The target is a NUDIX domain-containing protein from Streptomyces, possibly a single domain of it. A nanobody is modelled against a site formed by strands and neighbouring helices and loops.

Target sequence: MRAPGHPLTAALLLRDTAGRVLLLHPRDRTYWQLPGGLVEANESPRAAARREAREETGLDIEPGPLHVVEWVPARTAGRRGRLAFVFTAPTLTAGQIAGIRLQPEEIDAYQLVPPSRAHVLLHPRIAARLRRGPYYREAPFPERTHS

Starting nanobody: QVQLQESGGGLVMTGGSLRLSCAVSGRTSDLLSVAWFRQAPGKEREFVSGMNWLNDRTYSADSVKDRFTISRDKTKNTVYLQMNSLKPEDTAVYYCAAGGGYTPNYDRVAALMDYWGQGTQVTVSS

This is the structural model for those sequences.
């Protein structure tokens, strides 16, 4: 009998020397996002964050220390909660930023923004992850399940 | 703060050439892109040509890509738009814009522009 599995996501918190945060705009979406995505089978969250950043931006960034891991409860009965990882990274150099090449089929823009703008551009649940605090956190409970 | 000032507009005959300049001053270290836009009377402002400020890669709207070239003089912090084979439909006020984001998607370029010049008139006569 196998233990129950939960989906994992992993992202990088990339900053420039001015402390601005790198955000990516997925095609046909309202919210901006951090570089990142789903963790694949037999892949660590750290490896996934590195892989997704490379795929989305062309940058090969070794992830730094963990910033946060957040338990995100299922929104509806019968669905699985997930863990969302965010890693820090070394400060981006001007040369690295100049070398960004977007994956145009998925990402249509990037920008570097002050943290206050990042909190507005990101989905509120993602924006909450940017704040400093304990490594392990739990997202607020969703609305009660529907019958 | 970034300031942009366009110059070089004027009257030119169909088939002629013109070079627009955009002087970029102020805190330019925060810029990721610069672009040219144009607006003809009664029409919406449209993207013409853009450049990534950090790596100098360029892209242009399909309607002008083989006639207009964006370029930059880094020593003068000046961006140029070389316009060749001009047509009456190129008549417009041309604006230089700059911002802290970058997109190769023509439709999104204006949304990423934080600073705008006052514009320079280009008139192409038949």
């Amino acid at each position: 009998m196998r233990a129950p599995g939960h989906p994992l996501t992993a992202a990088l918190l990339l900053r420039d020397t001015a402390g601005r945060v790198l955000l990516l705009h997925p095609r046909d979406r309202t919210y901006w996002q951090l570089p990142g995505g789903l963790v694949e089978a037999n892949e660590s969250p750290r490896a996934a964050a590195r892989r997704e950043a490379r795929e989305e931006t062309g940058l090969d960034i070794e992830p730094g220390p963990l910033h946060v891991v957040e338990w995100v409860p299922a929104r509806t009965a019968g669905r699985r909660g997930r863990l969302a990882f965010v890693f820090t990274a070394p400060t981006l150099t001007a040369g690295q930023i100049a070398g960004i090449r977007l994956q145009p089929e998925e990402i249509d823009a990037y920008q570097l923004v002050p943290p206050s703008r990042a909190h507005v551009l990101l989905h509120p649940r993602i924006a909450a992850r940017l704040r400093r605090g304990p490594y392990y956190r739990e997202a607020p409970f969703p609305e009660r399940t529907h019958s | 703060q970034v300031q942009l000032q366009e110059s070089g507009g004027g009257l030119v005959m169909t088939g002629g050439s013109l070079r627009l300049s955009c002087a970029v001053s102020g805190r330019t270290s925060d810029l990721l892109s610069v672009a040219w836009f144009r607006q003809a009377p009664g029409k919406e402002r449209e993207f013409v040509s853009g450049m990534n400020w950090l790596n100098d890669r360029t892209y242009s709207a399909d309607s002008v890509k083989d006639r207009f070239t964006i370029s930059r003089d880094k020593t003068k912090n000046t961006v140029y738009l070389q316009m060749n084979s001009l047509k009456p439909e190129d008549t417009a006020v041309y604006y230089c814009a700059a911002g802290g984001g970058y997109t190769p998607n023509y439709d999104r370029v204006a949304a990423l522009m934080d600073y705008w010049g006052q514009g320079t008139q280009v008139t192409v006569s038949s």

Residues are numbered sequentially along each chain, without an antibody scheme. All structures and binding effects here come from computation rather than measurement.

What does D30L do in CDR1, where Asp30 rests against target Arg20 and hydrogen-bonds to it through the backbone? The mutation is predicted to improve binding, and this variant becomes the incumbent, the design on which further mutations are made. Leu30 keeps both contacts, so they do not explain the gain; an uncharged side chain may cost less to shield from water.

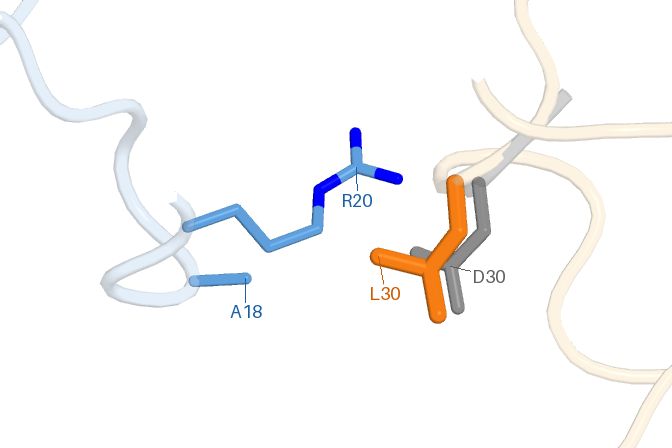
D30L beside target Ala18 and Arg20, with the old side chain gray, the new one orange and target residues blue. In every panel, a dashed line is a polar contact in that particular model; the text counts only contacts that most of the models share.

In CDR3, Gly101 grazes target Tyr110 and Gln111, while Arg108 hydrogen-bonds to target His25 and forms a salt bridge with target Asp108. How do G101S and R108E fare together? Predicted affinity falls sharply. No reliable pose emerges, so charge repulsion from target Asp108 and crowding by the serine are only conjectures.

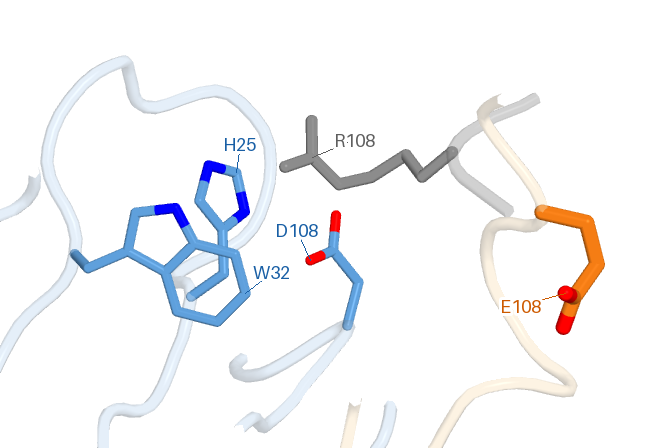
R108E laid onto the earlier pose, near target His25, Trp32 and Asp108.

What about S29W with T103Y, given that Ser29 brushes target Arg20, and Thr103 touches target Ala109 and hydrogen-bonds to the target's Asp108 backbone? The pair is computed to be strongly unfavorable. Trp29 remains peripheral. Tyr103 reaches target Trp32 and Gln111 but gives up the backbone bond, while binder Tyr106 settles against target His25 and Asp108 and binder Arg108 loses its salt bridge. The larger ring may be rearranging CDR3.

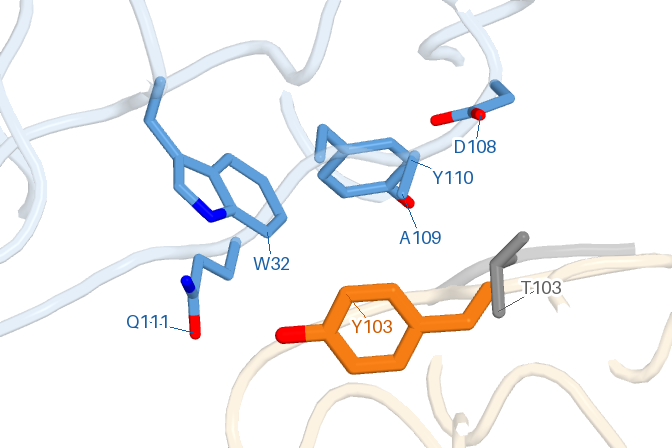
T103Y among target Trp32, Asp108, Ala109 and Gln111.

Binder Asn55 hydrogen-bonds to the backbone of target Ala98, and binder Asn105 just reaches target Asp108. What follows from N55E with N105R? Predicted affinity holds level, and the incumbent stays. Glu55 forms a salt bridge with target Arg101, and Arg105 another with target Asp108. The lost backbone bond and the cost of desolvating charges may offset them.

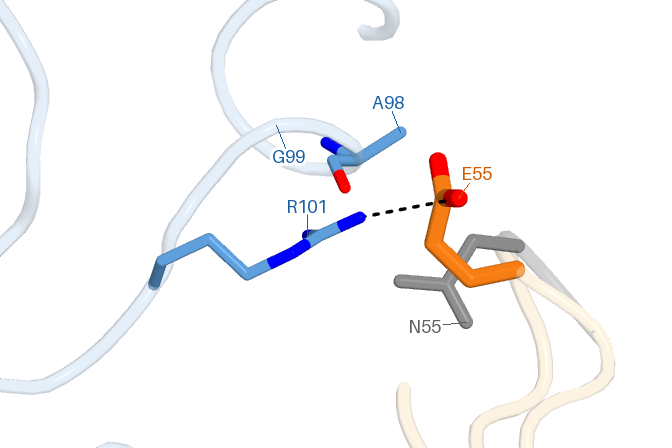
N55E near target Ala98, Gly99 and Arg101.

How does D114Q affect a binder whose Asp114, in CDR3, forms a salt bridge with target Arg117? It is computed to be neutral and is not kept. Gln114 finds no lasting partner, suggesting that the bridge contributes little.

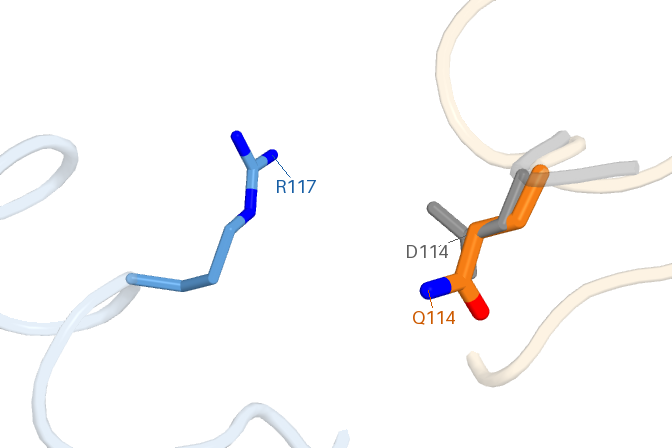
D114Q beside target Arg117.

Binder Arg108 engages target His25 and Asp108, and the binder's Leu112 lies against target Trp32. What happens with R108F and L112N? The variant underperforms badly in silico. It cannot be placed with confidence; stripping a hydrophobic partner from the tryptophan could matter, as could the rigid phenyl ring.

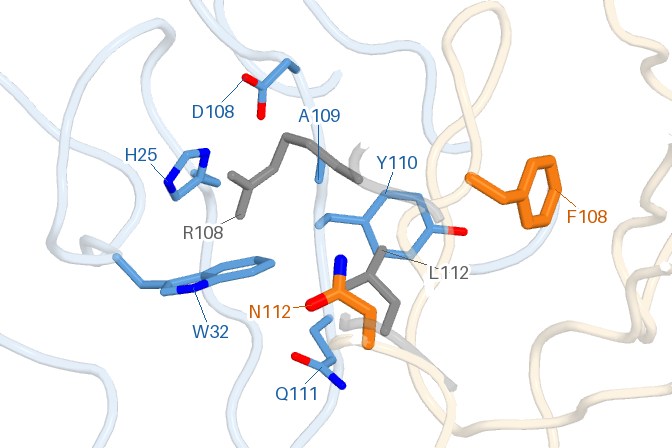
L112N and R108F with target residues including His25, Trp32 and Asp108.

Does L54I matter in CDR2, where Leu54 nestles against target Ile97 and Ala98? It is predicted to impair binding. Ile54 retains only the alanine contact, binder Asn52 loses its hydrogen bond to target Tyr110, and the bridge to target Arg117 disappears. Branching next to the backbone plausibly shifts the loop.

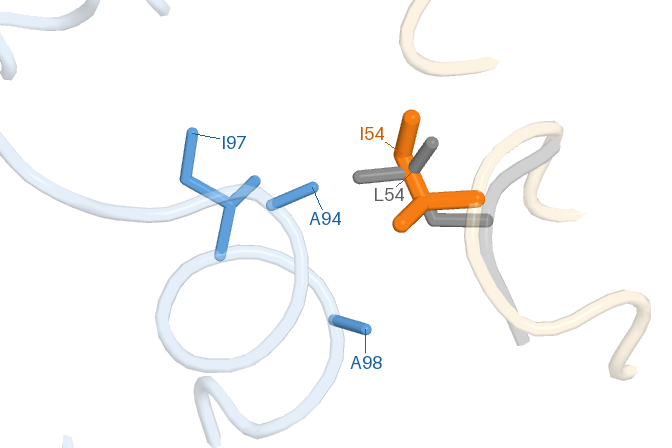
L54I near target Ala94, Ile97 and Ala98.

In CDR2, Arg57 sits near the like charge of target Arg101; in CDR3, Thr103 bonds to the target's Asp108 backbone. What comes of R57S with T103I? Predicted affinity falls steeply. Ser57 makes no stable contact, and Ile103 still touches target Ala109 but lacks the hydrogen bond. The missing hydroxyl is a likely cause, echoing T103Y, though neither variant isolates it.

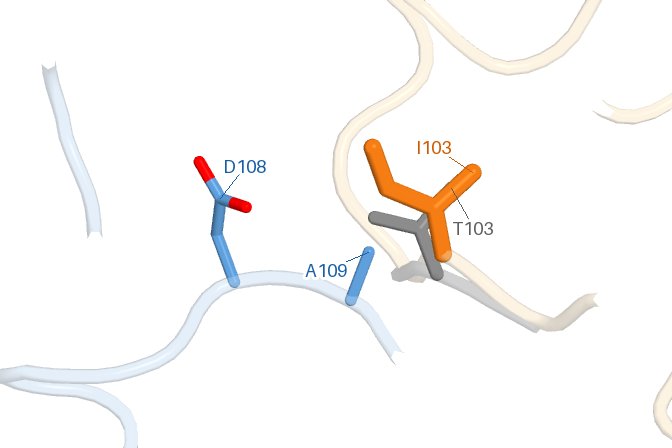
T103I beside target Asp108 and Ala109.

What if L30D is paired with R108H, changing the binder's partners for target Arg20 and for target His25 and Asp108? The combination is computed to be highly unfavorable. Asp30 keeps the same contacts, while His108 only skims target Asp108. Reversing the earlier gain probably costs something, and leaving target His25 uncovered may add to it.

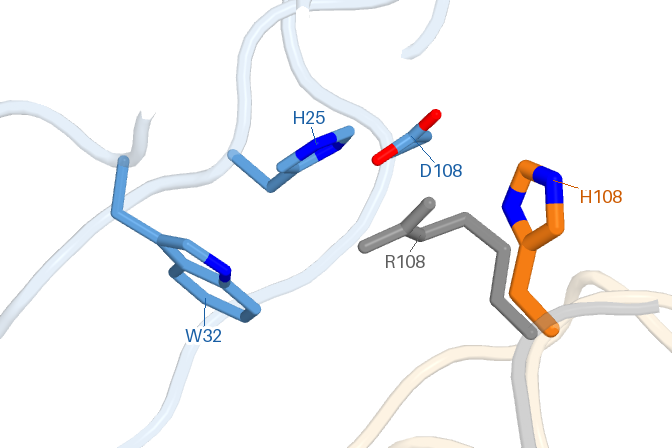
R108H near target His25, Trp32 and Asp108.

Binder Arg57 still faces target Arg101, and binder Gly100 pairs backbone to backbone with target Leu112. How do R57G and G100S perform? They outperform the incumbent in silico, and both are carried forward. Gly57 has no steady target contact, Ser100 preserves the backbone bond, and the bridge to target Arg117 drops out of this model. Relief of repulsion, a less flexible CDR3, or both could be responsible.

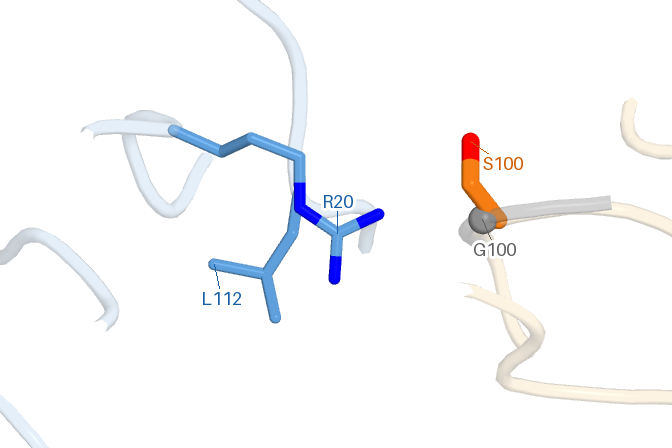
G100S beside target Arg20 and Leu112.

What is the effect of L32V with P104R, when Leu32 in CDR1 contacts target Tyr110 and Leu112, and Pro104 in CDR3 grazes target Leu102 and Asp108? Predicted affinity rises, making this the incumbent. Val32 keeps only the tyrosine contact and Arg104 hardly meets target Asp108, but binder Asn105 and Arg108 gain hydrogen bonds to target Asp108 and His25, respectively. Either mutation may let CDR3 settle more closely.

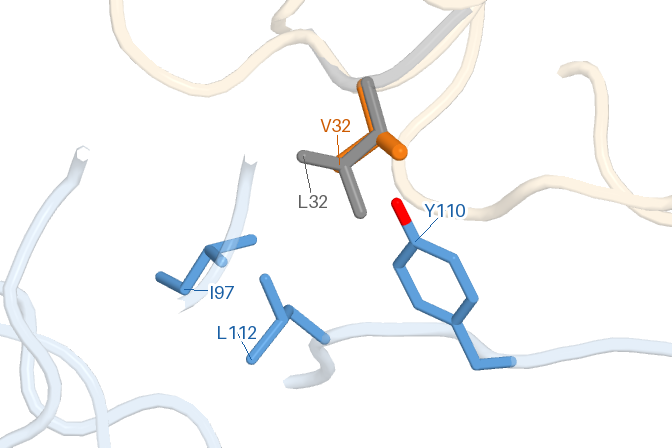
L32V among target Ile97, Tyr110 and Leu112.

Binder Arg108 lies against target His25, hydrogen-bonds to it and pairs with target Asp108. What does R108L do alone? Predicted binding is essentially unchanged, so arginine stays. Leu108 loses both polar interactions yet still covers the histidine, suggesting that packing matters more here than charge.

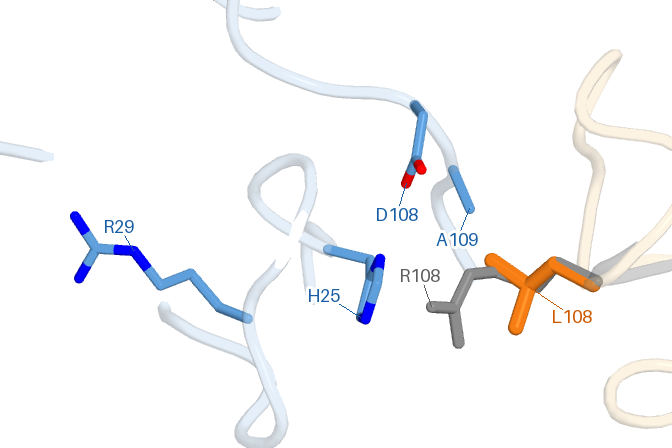
R108L near target His25, Arg29 and Asp108.

How does L30Q fare, with binder Leu30 resting on target Arg20 and bonding to it through the backbone? The variant ties in silico and is set aside. Gln30 preserves both contacts, so leucine's advantage over aspartate probably reflects loss of charge more than hydrophobicity.

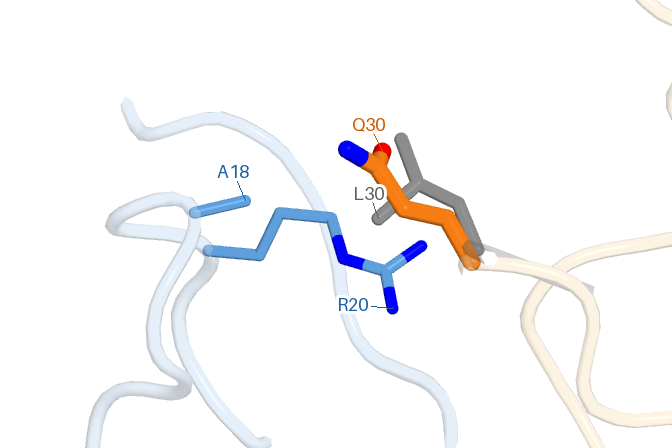
L30Q beside target Ala18 and Arg20.

Binder Leu54 touches target Ile97 and Ala98, while binder Arg104 brushes target Asp108. What results from L54G with R104Q? Predicted affinity scarcely moves, and the incumbent stands. Gly54 makes only glancing contact with target Ala98, as does Gln104 with target Asp108. Unless the effects cancel, neither old side chain is essential, and isoleucine's problem was probably its shape.

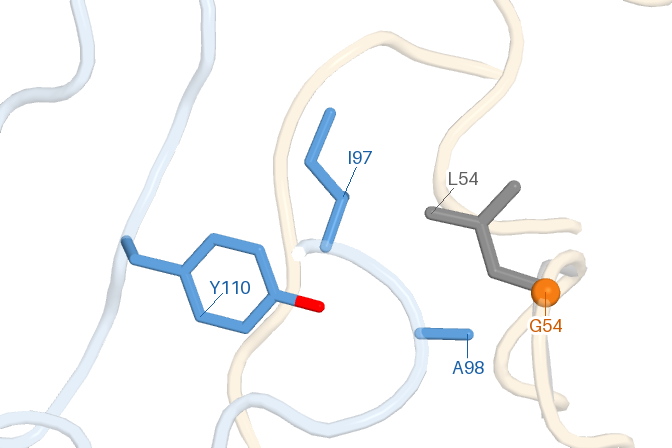
L54G near target Ile97, Ala98 and Tyr110.

What of G101I with R108K, where Gly101 lies close to target Tyr110 and Gln111, and Arg108 holds target His25 and Asp108? The pair is predicted to impair binding severely. Ile101 presses against target Trp32, Ala109 and Gln111, and binder Asn105 against target Asp108, but Lys108 leaves its partners and merely grazes target Arg29. Added bulk at 101 may displace the loop, although the lysine could also be responsible.

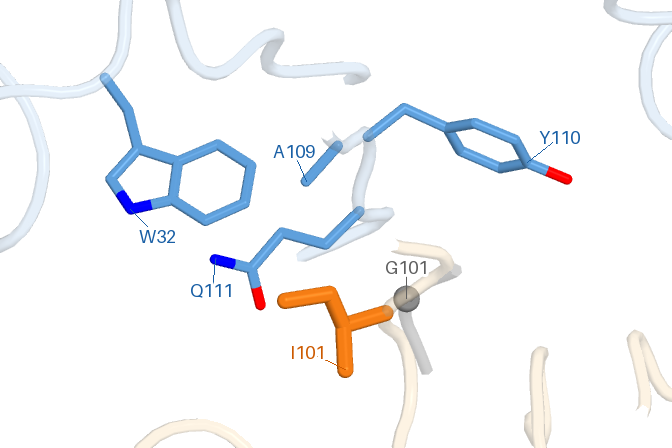
G101I among target Trp32, Ala109, Tyr110 and Gln111.

Binder Ser100 now bonds to the backbone of target Leu112 through both its own backbone and its hydroxyl. What does S100V change? The computed effect is negligible, and serine is retained. Val100 keeps only the backbone pairing, so the hydroxyl appears dispensable.

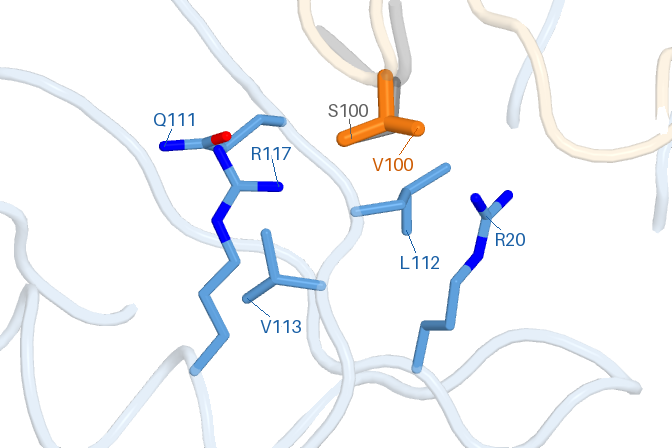
S100V near target Arg20, Leu112 and Arg117.

The best design carries D30L, L32V, R57G, G100S and P104R. It far outperforms the starting nanobody in silico, with a confidently predicted interface.

Final sequence: QVQLQESGGGLVMTGGSLRLSCAVSGRTSLLVSVAWFRQAPGKEREFVSGMNWLNDGTYSADSVKDRFTISRDKTKNTVYLQMNSLKPEDTAVYYCAAGSGYTRNYDRVAALMDYWGQGTQVTVSS

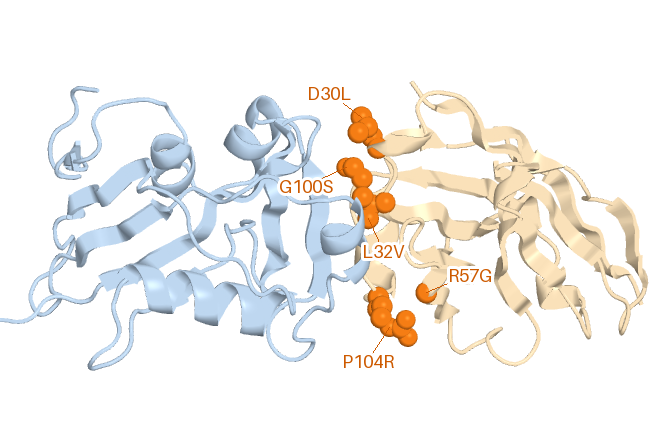
The final complex, with the target pale blue, the binder pale orange and side chains that differ from the start as orange spheres.

The predictions favor a CDR3 that pairs with the target's strand, joining the backbones of binder positions 100 and 102 to target Leu112 and Tyr110. Around that pairing, they favor keeping the binder's tiny Gly101, hydroxyl-bearing Thr103 and hydrophobic Leu112, though each was changed only alongside another residue. Binder position 108 appears to need a side chain that covers target His25, as arginine and leucine do.

In the other loops, the models prefer an uncharged residue at binder position 30 and retain binder Val32 and Asn52 against target Tyr110. Avoiding a positive charge opposite target Arg101 may help. They disfavor isoleucine at binder position 54 and, less certainly, added bulk at 101 or 103, while extra salt bridges bring no evident predicted gain.